# Editing an antibody against a TUG ubiquitin-like domain-containing protein

Our starting design was an antibody Fv, modelled with its heavy-chain CDR-H3 and light-chain CDR-L2 against an acid-rich patch of a TUG ubiquitin-like domain-containing protein from Neoptera. All structures and outcomes here were computed, so take them as plausible but untested.

The target: MAGSKTIIVLAPNFKRQSVKVSPNTTILQILEEVCKKQDLNPEEYDIKHHNHVLDPSTIVRFSGLPNNAQLEMITSKKIRQESAITLGLQLESGSRPMGDFLPSGW

The starting design: VH: EVQLQQSGAELVKPGASVKLSCTASGFTFTYYYFHWVKQRPEQGLEWIGRIDPKNGETKYDPKFQGKATITADTSSNSAYLQLSSLTSEDTAVYYCSRGFTRRIMYYWGQGTLVTVSA VL: DIQMTQSPSSLSASLGGKVTITCKASQDIDNHLAWYQHKPGKGPRLLIHYTSILRPGIPSRFSGSGSGRDYSFSISNLEPEDIATYYCLQGYTGATFGGGTKLEIK

A model of the two together, with the target as the first chain:
Amino acid sequence: MAGSKTIIVLAPNFKRQSVKVSPNTTILQILEEVCKKQDLNPEEYDIKHHNHVLDPSTIVRFSGLPNNAQLEMITSKKIRQESAITLGLQLESGSRPMGDFLPSGW
Amino acid sequence: EVQLQQSGAELVKPGASVKLSCTASGFTFTYYYFHWVKQRPEQGLEWIGRIDPKNGETKYDPKFQGKATITADTSSNSAYLQLSSLTSEDTAVYYCSRGFTRRIMYYWGQGTLVTVSA
Amino acid sequence: DIQMTQSPSSLSASLGGKVTITCKASQDIDNHLAWYQHKPGKGPRLLIHYTSILRPGIPSRFSGSGSGRDYSFSISNLEPEDIATYYCLQGYTGATFGGGTKLEIK
């Protein structure tokens, strides 16, 4: 298959999924392909490479991703932010947040 | 914000038909599958069927073939459930729901009560 | 058409305890199984999809496992908010709910 690369995505169940991509494939399309395979909702996830959350609109050719790059699905920024805000509001009435007290169901 | 607003409660007579609506906002209507689910009093949930609003393709549980018709209107961002030849067995709360895949329902409307009474 | 047999139909358990609910499919459903929580007056809430993947924002005391035809769902450290009816859903072909399990806490 001329022009195809493979990207490896670690899904939330800790299984790796291979995704064949072209130079014009977007990060969002990679996310959607994994979501279709595992009954996931792409609105609830971001894609991370190492410690950097990738922009969903970035295309592979301009992403700097090597062949067989290892990507990770993580809870979306929106869900992480909403959970942290909700926990903070619940604790302001006289309690201090604990360091690992974020209410992530991850 | 993702919202699925369902039409109001219906009181209908046996033998009539009813058409329920589910209006979507906060997302691109044609990007997702829409489902309808029935819950009778003290009964479990029953999947009725789904529609892909992009092309109008539907799938139904065999138990609802001939009873239910699911449609969508992209101009109004609405999915519809029509129930025909109503009987007391059709008295239930009906939910619409949305999912990215055709398999899973992630967001749900508030439900619509249909009461079939003589 | 796929039939789902959910057991038990009702449960009573103590706060802080653990419960397990099972679903058996009439055929192999290739892990396309989800678990929903349903409380009176509200729409159902997706907890777990693809057998074991916890939806973001759902507490980690909920878990799922299984394969083939046999699936299970557990709630640990039971809290009063867990009072609800729980359903499995197969999504392999069409969709089919299990009969439901009404959970009460004493």

Numbering runs sequentially along each chain, without antibody conventions. Heavy-chain residues lay along the target's helical E32, K36 and E43 and reached the loop from D39 to N41. The light chain met that same loop and continued to the target's E44 and Y45.

## Heavy-chain Y106→L

Heavy-chain Y106→L brought a large predicted loss of affinity. This CDR-H3 tyrosine had hydrogen-bonded to the backbone of target D39, L40 and N41. With leucine, no reliable pose emerged, perhaps because a purely aliphatic side chain cannot satisfy that polar backbone.

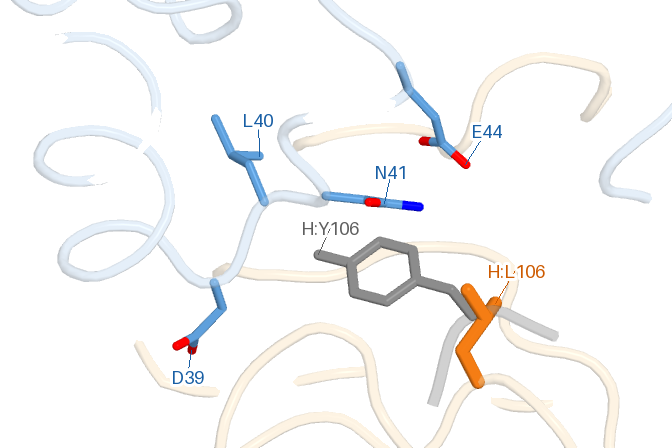
Heavy-chain Y106→L near target D39, L40, N41 and E44, with the old side chain gray, the new one orange and target residues blue. Dashes in these pictures mark polar contacts in a single prediction; the description keeps to bonds found in a majority of the models.

## Light-chain I53→V

My read on light-chain I53→V was probably no real difference in affinity. In CDR-L2, isoleucine had touched target N13 and L40, while the shorter valine reached only N13. The extra contact apparently mattered little, and isoleucine stayed.

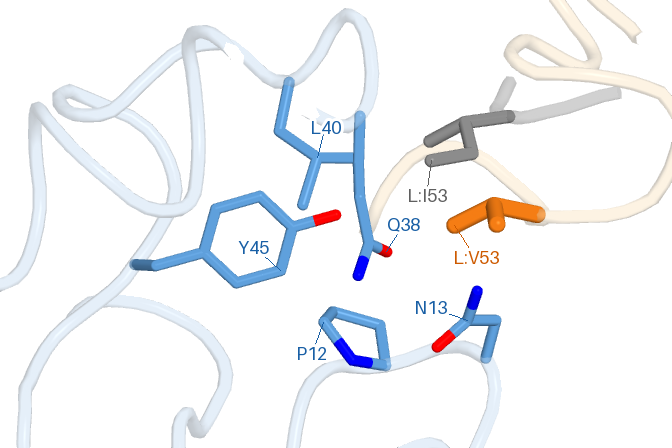
Light-chain I53→V near target N13, Q38 and L40.

## Heavy-chain Y32→E + I104→D

Given heavy-chain Y32→E + I104→D, the model expected diminished binding. The CDR-H1 tyrosine had hydrogen-bonded to target E43, and the CDR-H3 isoleucine had rested on target D39. Neither replacement held a steady contact, and the pose changed. Acids facing acids suggested repulsion, though I couldn't apportion the blame.

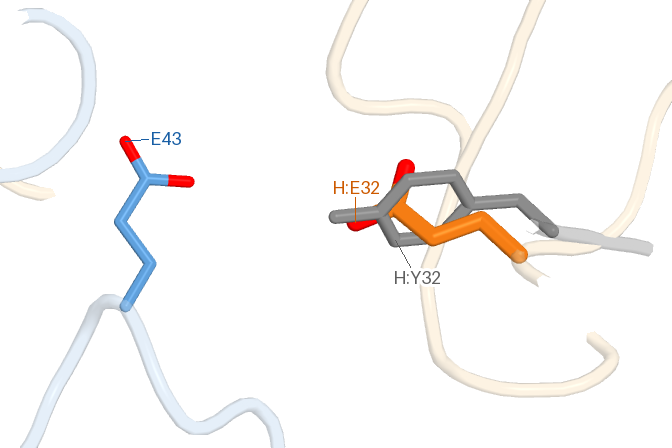
Heavy-chain Y32→E near target E43.

## Light-chain R55→K

When light-chain R55→K was introduced, predicted binding improved, making this the best design so far. The CDR-L2 arginine had formed a salt bridge with target E44, which lysine only grazed.

As the pose shifted, heavy-chain Y107 gained a hydrogen bond to target E44, and light-chain H32 settled against target D39. Heavy-chain R103 lost its salt bridge to that aspartate, and heavy-chain Y106 lost some loop contacts. The rearrangement may have helped, but this mixed exchange gave no clear explanation.

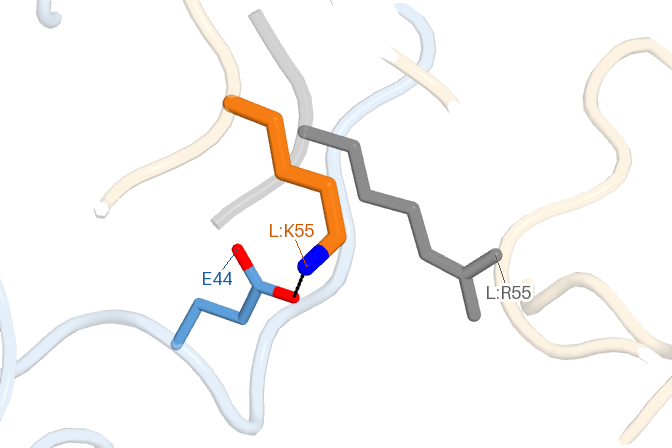
Light-chain R55→K near target E44.

## Heavy-chain F100→V

With heavy-chain F100→V, the binder was expected to bind far less tightly than the best design so far. This CDR-H3 phenylalanine had nestled among target E32, C35, K36 and P42. Valine gave no dependable pose, presumably being too small to cover that surface.

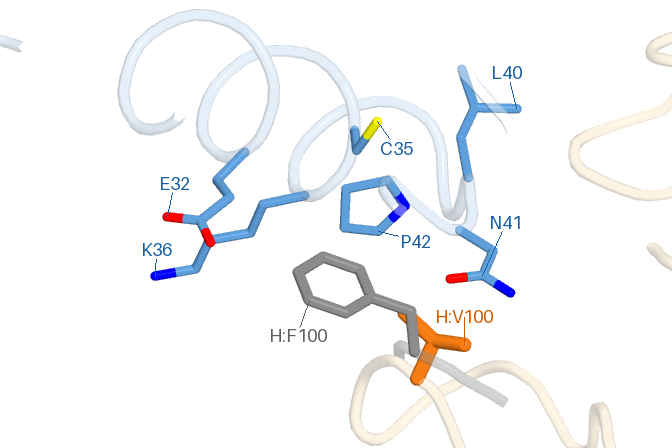
Heavy-chain F100→V near target E32, C35, K36 and P42.

## Light-chain Y50→Q + L54→E

For light-chain Y50→Q + L54→E, both in CDR-L2, the prediction was a loss of affinity. Tyrosine had lain against target Q38 and D39; glutamine kept the D39 contact and hydrogen-bonded to the Q38 backbone. Leucine had brushed target Y45, while glutamate found no steady partner.

The pose shifted, and heavy-chain Y31 lost its hydrogen bond to target E32. Either the missing ring or the added charge could have been responsible.

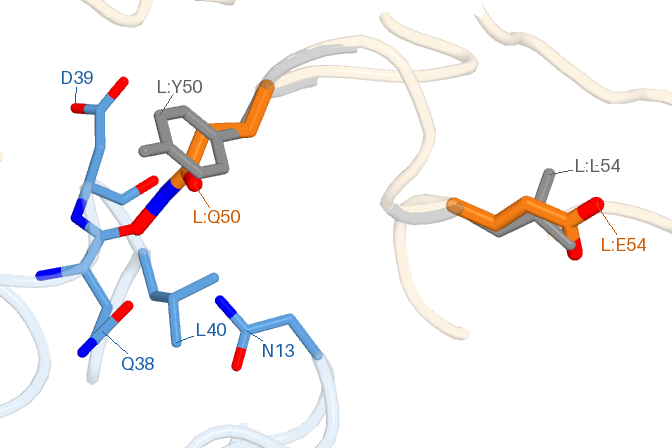
Light-chain Y50→Q + L54→E near target N13, Q38, D39 and L40, with the old binder laid onto the new pose.

## Heavy-chain Y107→R

I read heavy-chain Y107→R as probably a large loss of affinity. The CDR-H3 tyrosine had hydrogen-bonded to target E44, and arginine left the complex without a credible pose. Opposite charge was evidently not enough; the ring's shape may have mattered.

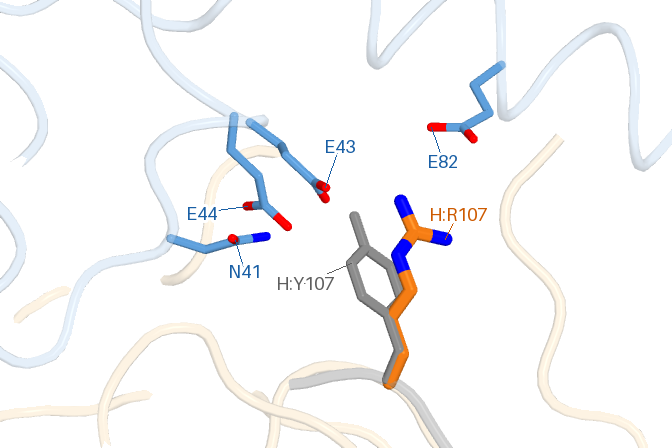
Heavy-chain Y107→R near target N41, E43 and E44, with the variant laid onto the earlier design's pose.

## Heavy-chain I104→V + light-chain H49→F

Given heavy-chain I104→V + light-chain H49→F, the model expected greatly diminished binding. Isoleucine had touched target D39, while the framework histidine had hydrogen-bonded to the D39 backbone and leaned on target L40. No trustworthy pose remained. Phenylalanine cannot supply that hydrogen bond, but the shortened heavy-chain residue could also have contributed.

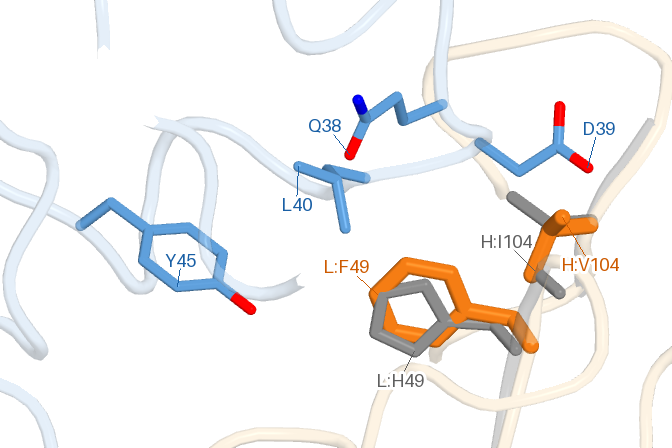
Heavy-chain I104→V + light-chain H49→F near target Q38, D39 and L40, with the variant laid onto the earlier design's pose.

## Heavy-chain R98→L

When heavy-chain R98→L went into the best design so far, predicted binding weakened sharply. This arginine, at the base of CDR-H3, had formed a salt bridge with target E43. Leucine yielded no reliable pose, suggesting that the charge pair anchored the complex.

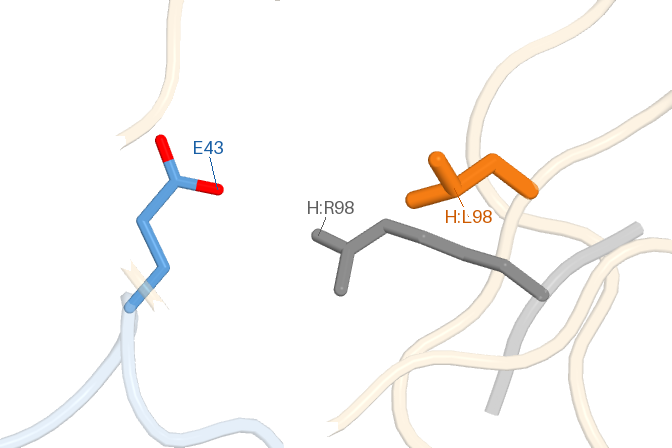
Heavy-chain R98→L near target E43.

## Heavy-chain Y106→W + light-chain P56→F

The binder with heavy-chain Y106→W + light-chain P56→F was expected to bind much less tightly. Tryptophan kept the contacts tyrosine now made with target N41 and E44, including a hydrogen bond to E44, and added L40. The CDR-L2 proline had touched target E44, Y45 and T75, but phenylalanine reached only T75. The added bulk may have forced the accompanying shift in pose, though neither edit was tested alone.

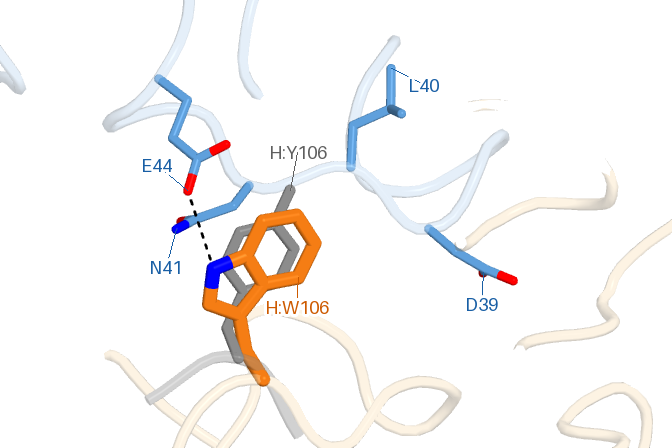
Heavy-chain Y106→W near target D39, L40, N41 and E44.

## Heavy-chain F100→Y

For heavy-chain F100→Y, the predicted outcome was a large loss of affinity. Tyrosine kept phenylalanine's contacts with target E32 and P42 but lost C35 and K36. In the shifted pose, heavy-chain Y106 regained loop contacts, while heavy-chain Y31 and Y107 lost their hydrogen bonds to target E32 and E44. Recalling valine, I inferred that this site suited a full ring with no hydroxyl to accommodate.

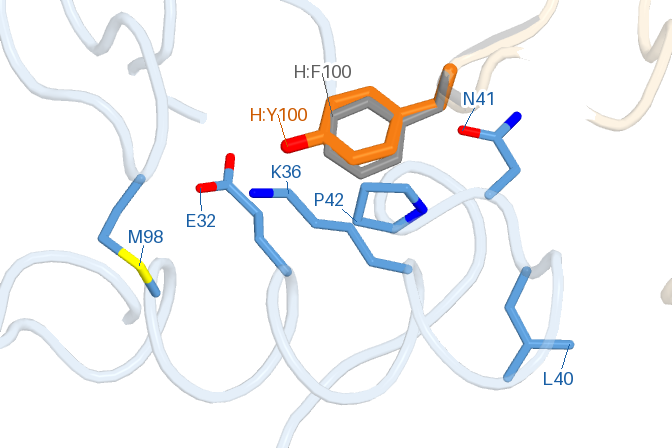
Heavy-chain F100→Y near target E32, K36 and P42, with the old binder laid onto the new pose.

## Light-chain Y50→F

My reading of light-chain Y50→F was probably no real change in affinity. Although the pose shifted, phenylalanine lay against target Q38 and D39 as tyrosine had. The hydroxyl seemed dispensable here, and the edit was not carried forward.

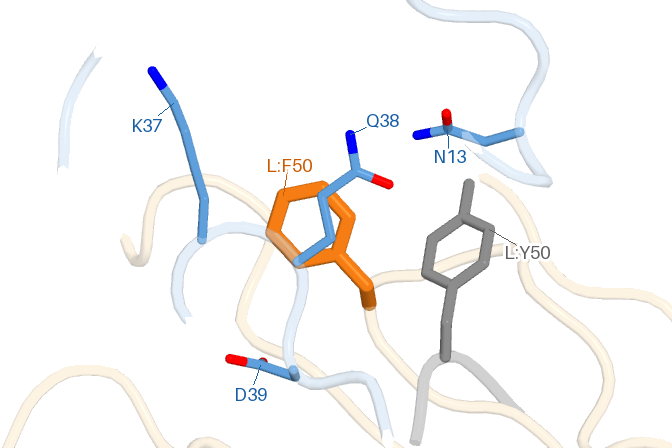
Light-chain Y50→F near target Q38 and D39.

## Heavy-chain Y106→H

Given heavy-chain Y106→H, the model expected improved binding, and this became the best design so far. Tyrosine had touched target N41 and hydrogen-bonded to E44, whereas histidine only skimmed N41. The pose shifted, heavy-chain Y107 lost its bond to target E44, and light-chain P56 left target T75.

Those contacts didn't explain the gain. A compact polar ring may suit this loop, which would fit the designs containing leucine and tryptophan here.

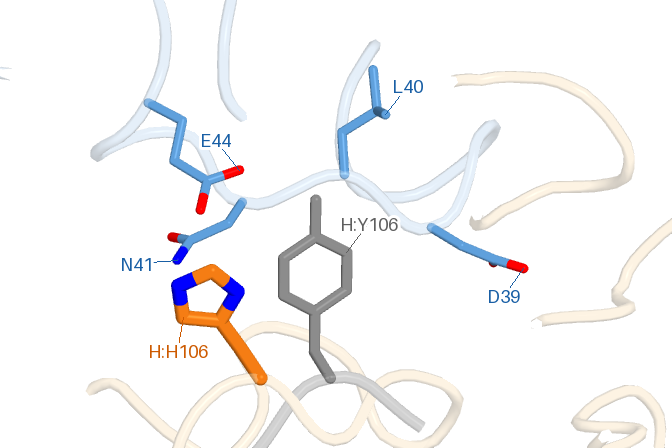
Heavy-chain Y106→H near target D39, L40, N41 and E44.

## Light-chain P56→N

When light-chain P56→N was introduced, modelled binding weakened. Proline had rested against target E44, Y45 and I79. In a shifted pose, asparagine touched target E44 and T75 and made a backbone hydrogen bond to E44. That apparently didn't repay the loss of proline's nonpolar fit or rigidity.

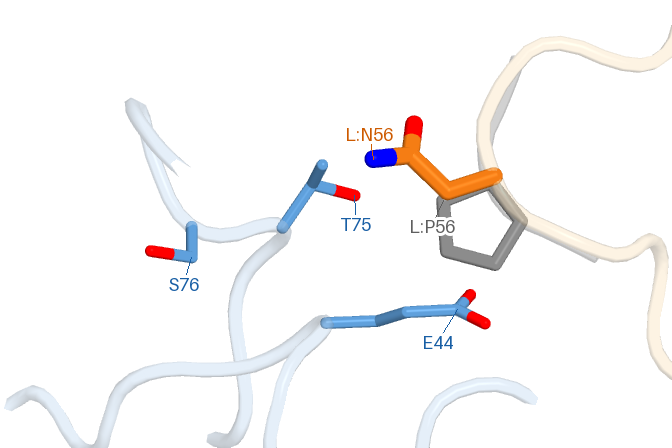
Light-chain P56→N near target E44, T75 and S76, with the old binder laid onto the new pose.

## Heavy-chain Y32→F + light-chain Y92→D

With heavy-chain Y32→F + light-chain Y92→D, the binder was expected to bind more tightly than the best design so far, and both edits were kept. Phenylalanine lay against target E43, where tyrosine had hydrogen-bonded. Light-chain position 92, in CDR-L3, had no steady target contact before or after, and light-chain P56 regained target T75. I couldn't credit either edit alone.

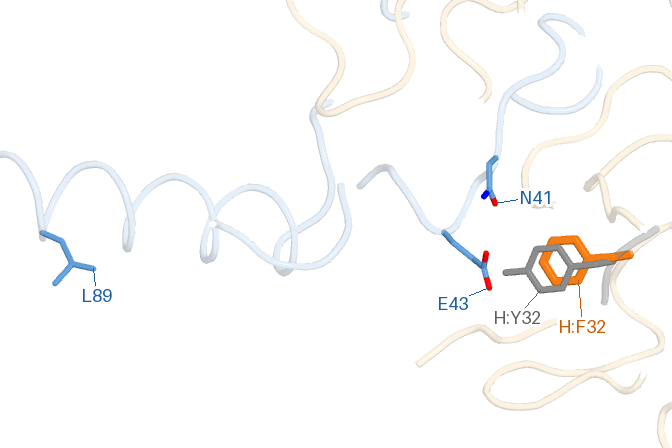
Heavy-chain Y32→F near target N41 and E43.

## Light-chain H49→L

Light-chain H49→L brought a large predicted loss of affinity. Histidine had sat against target D39 and L40, and leucine produced no convincing pose. Together with the earlier design containing phenylalanine here, this suggested a need for a polar ring.

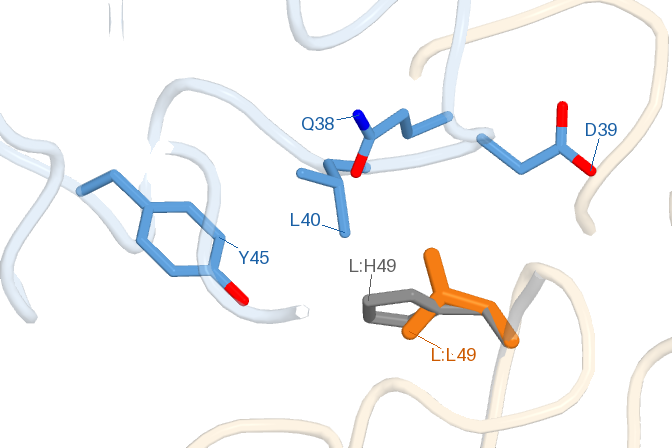
Light-chain H49→L near target D39 and L40, with the variant laid onto the earlier design's pose.

## The edits taken together

The overall best design carried heavy-chain Y32→F + Y106→H and light-chain R55→K + Y92→D, and was predicted to bind far better than the start.

Its sequence: VH: EVQLQQSGAELVKPGASVKLSCTASGFTFTYFYFHWVKQRPEQGLEWIGRIDPKNGETKYDPKFQGKATITADTSSNSAYLQLSSLTSEDTAVYYCSRGFTRRIMHYWGQGTLVTVSA VL: DIQMTQSPSSLSASLGGKVTITCKASQDIDNHLAWYQHKPGKGPRLLIHYTSILKPGIPSRFSGSGSGRDYSFSISNLEPEDIATYYCLQGDTGATFGGGTKLEIK

Its modelled interface was confident, and some contacts had returned. Light-chain K55 formed a salt bridge with target E44, heavy-chain Y107 hydrogen-bonded to that glutamate, and heavy-chain H106 hydrogen-bonded to the target's D39 backbone.

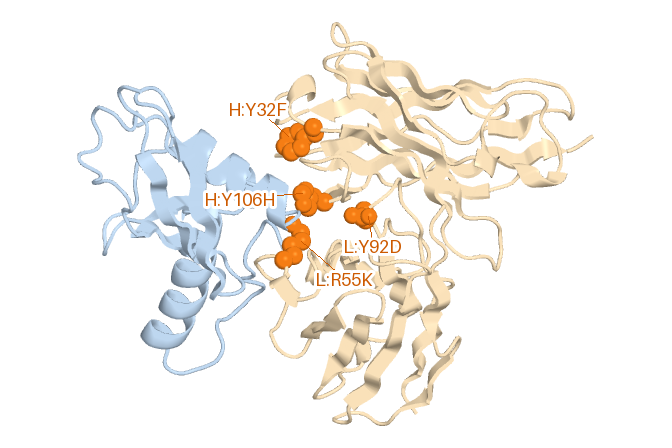
The whole final complex, with the target pale blue, the binder pale orange and side chains that differ from the start as orange spheres.

## What this target wants

On the heavy chain, the predictions favored phenylalanine at 100 against the target's helical surface, and arginine at 98 with an aromatic ring at 32 beside target E43. Around target E44, they favored heavy-chain Y107, light-chain K55 and compact light-chain P56. For the target's D39 to N41 loop, they favored histidines at heavy-chain 106 and light-chain 49. Light-chain 50 accepted tyrosine or phenylalanine, and light-chain 53 isoleucine or valine.

The predictions argued against leucine in place of the polar anchors, shrinking or hydroxylating heavy-chain F100, and arginine at heavy-chain 107. More tentatively, since those edits came in pairs, they discouraged acids facing the target's acids and extra bulk around its E44.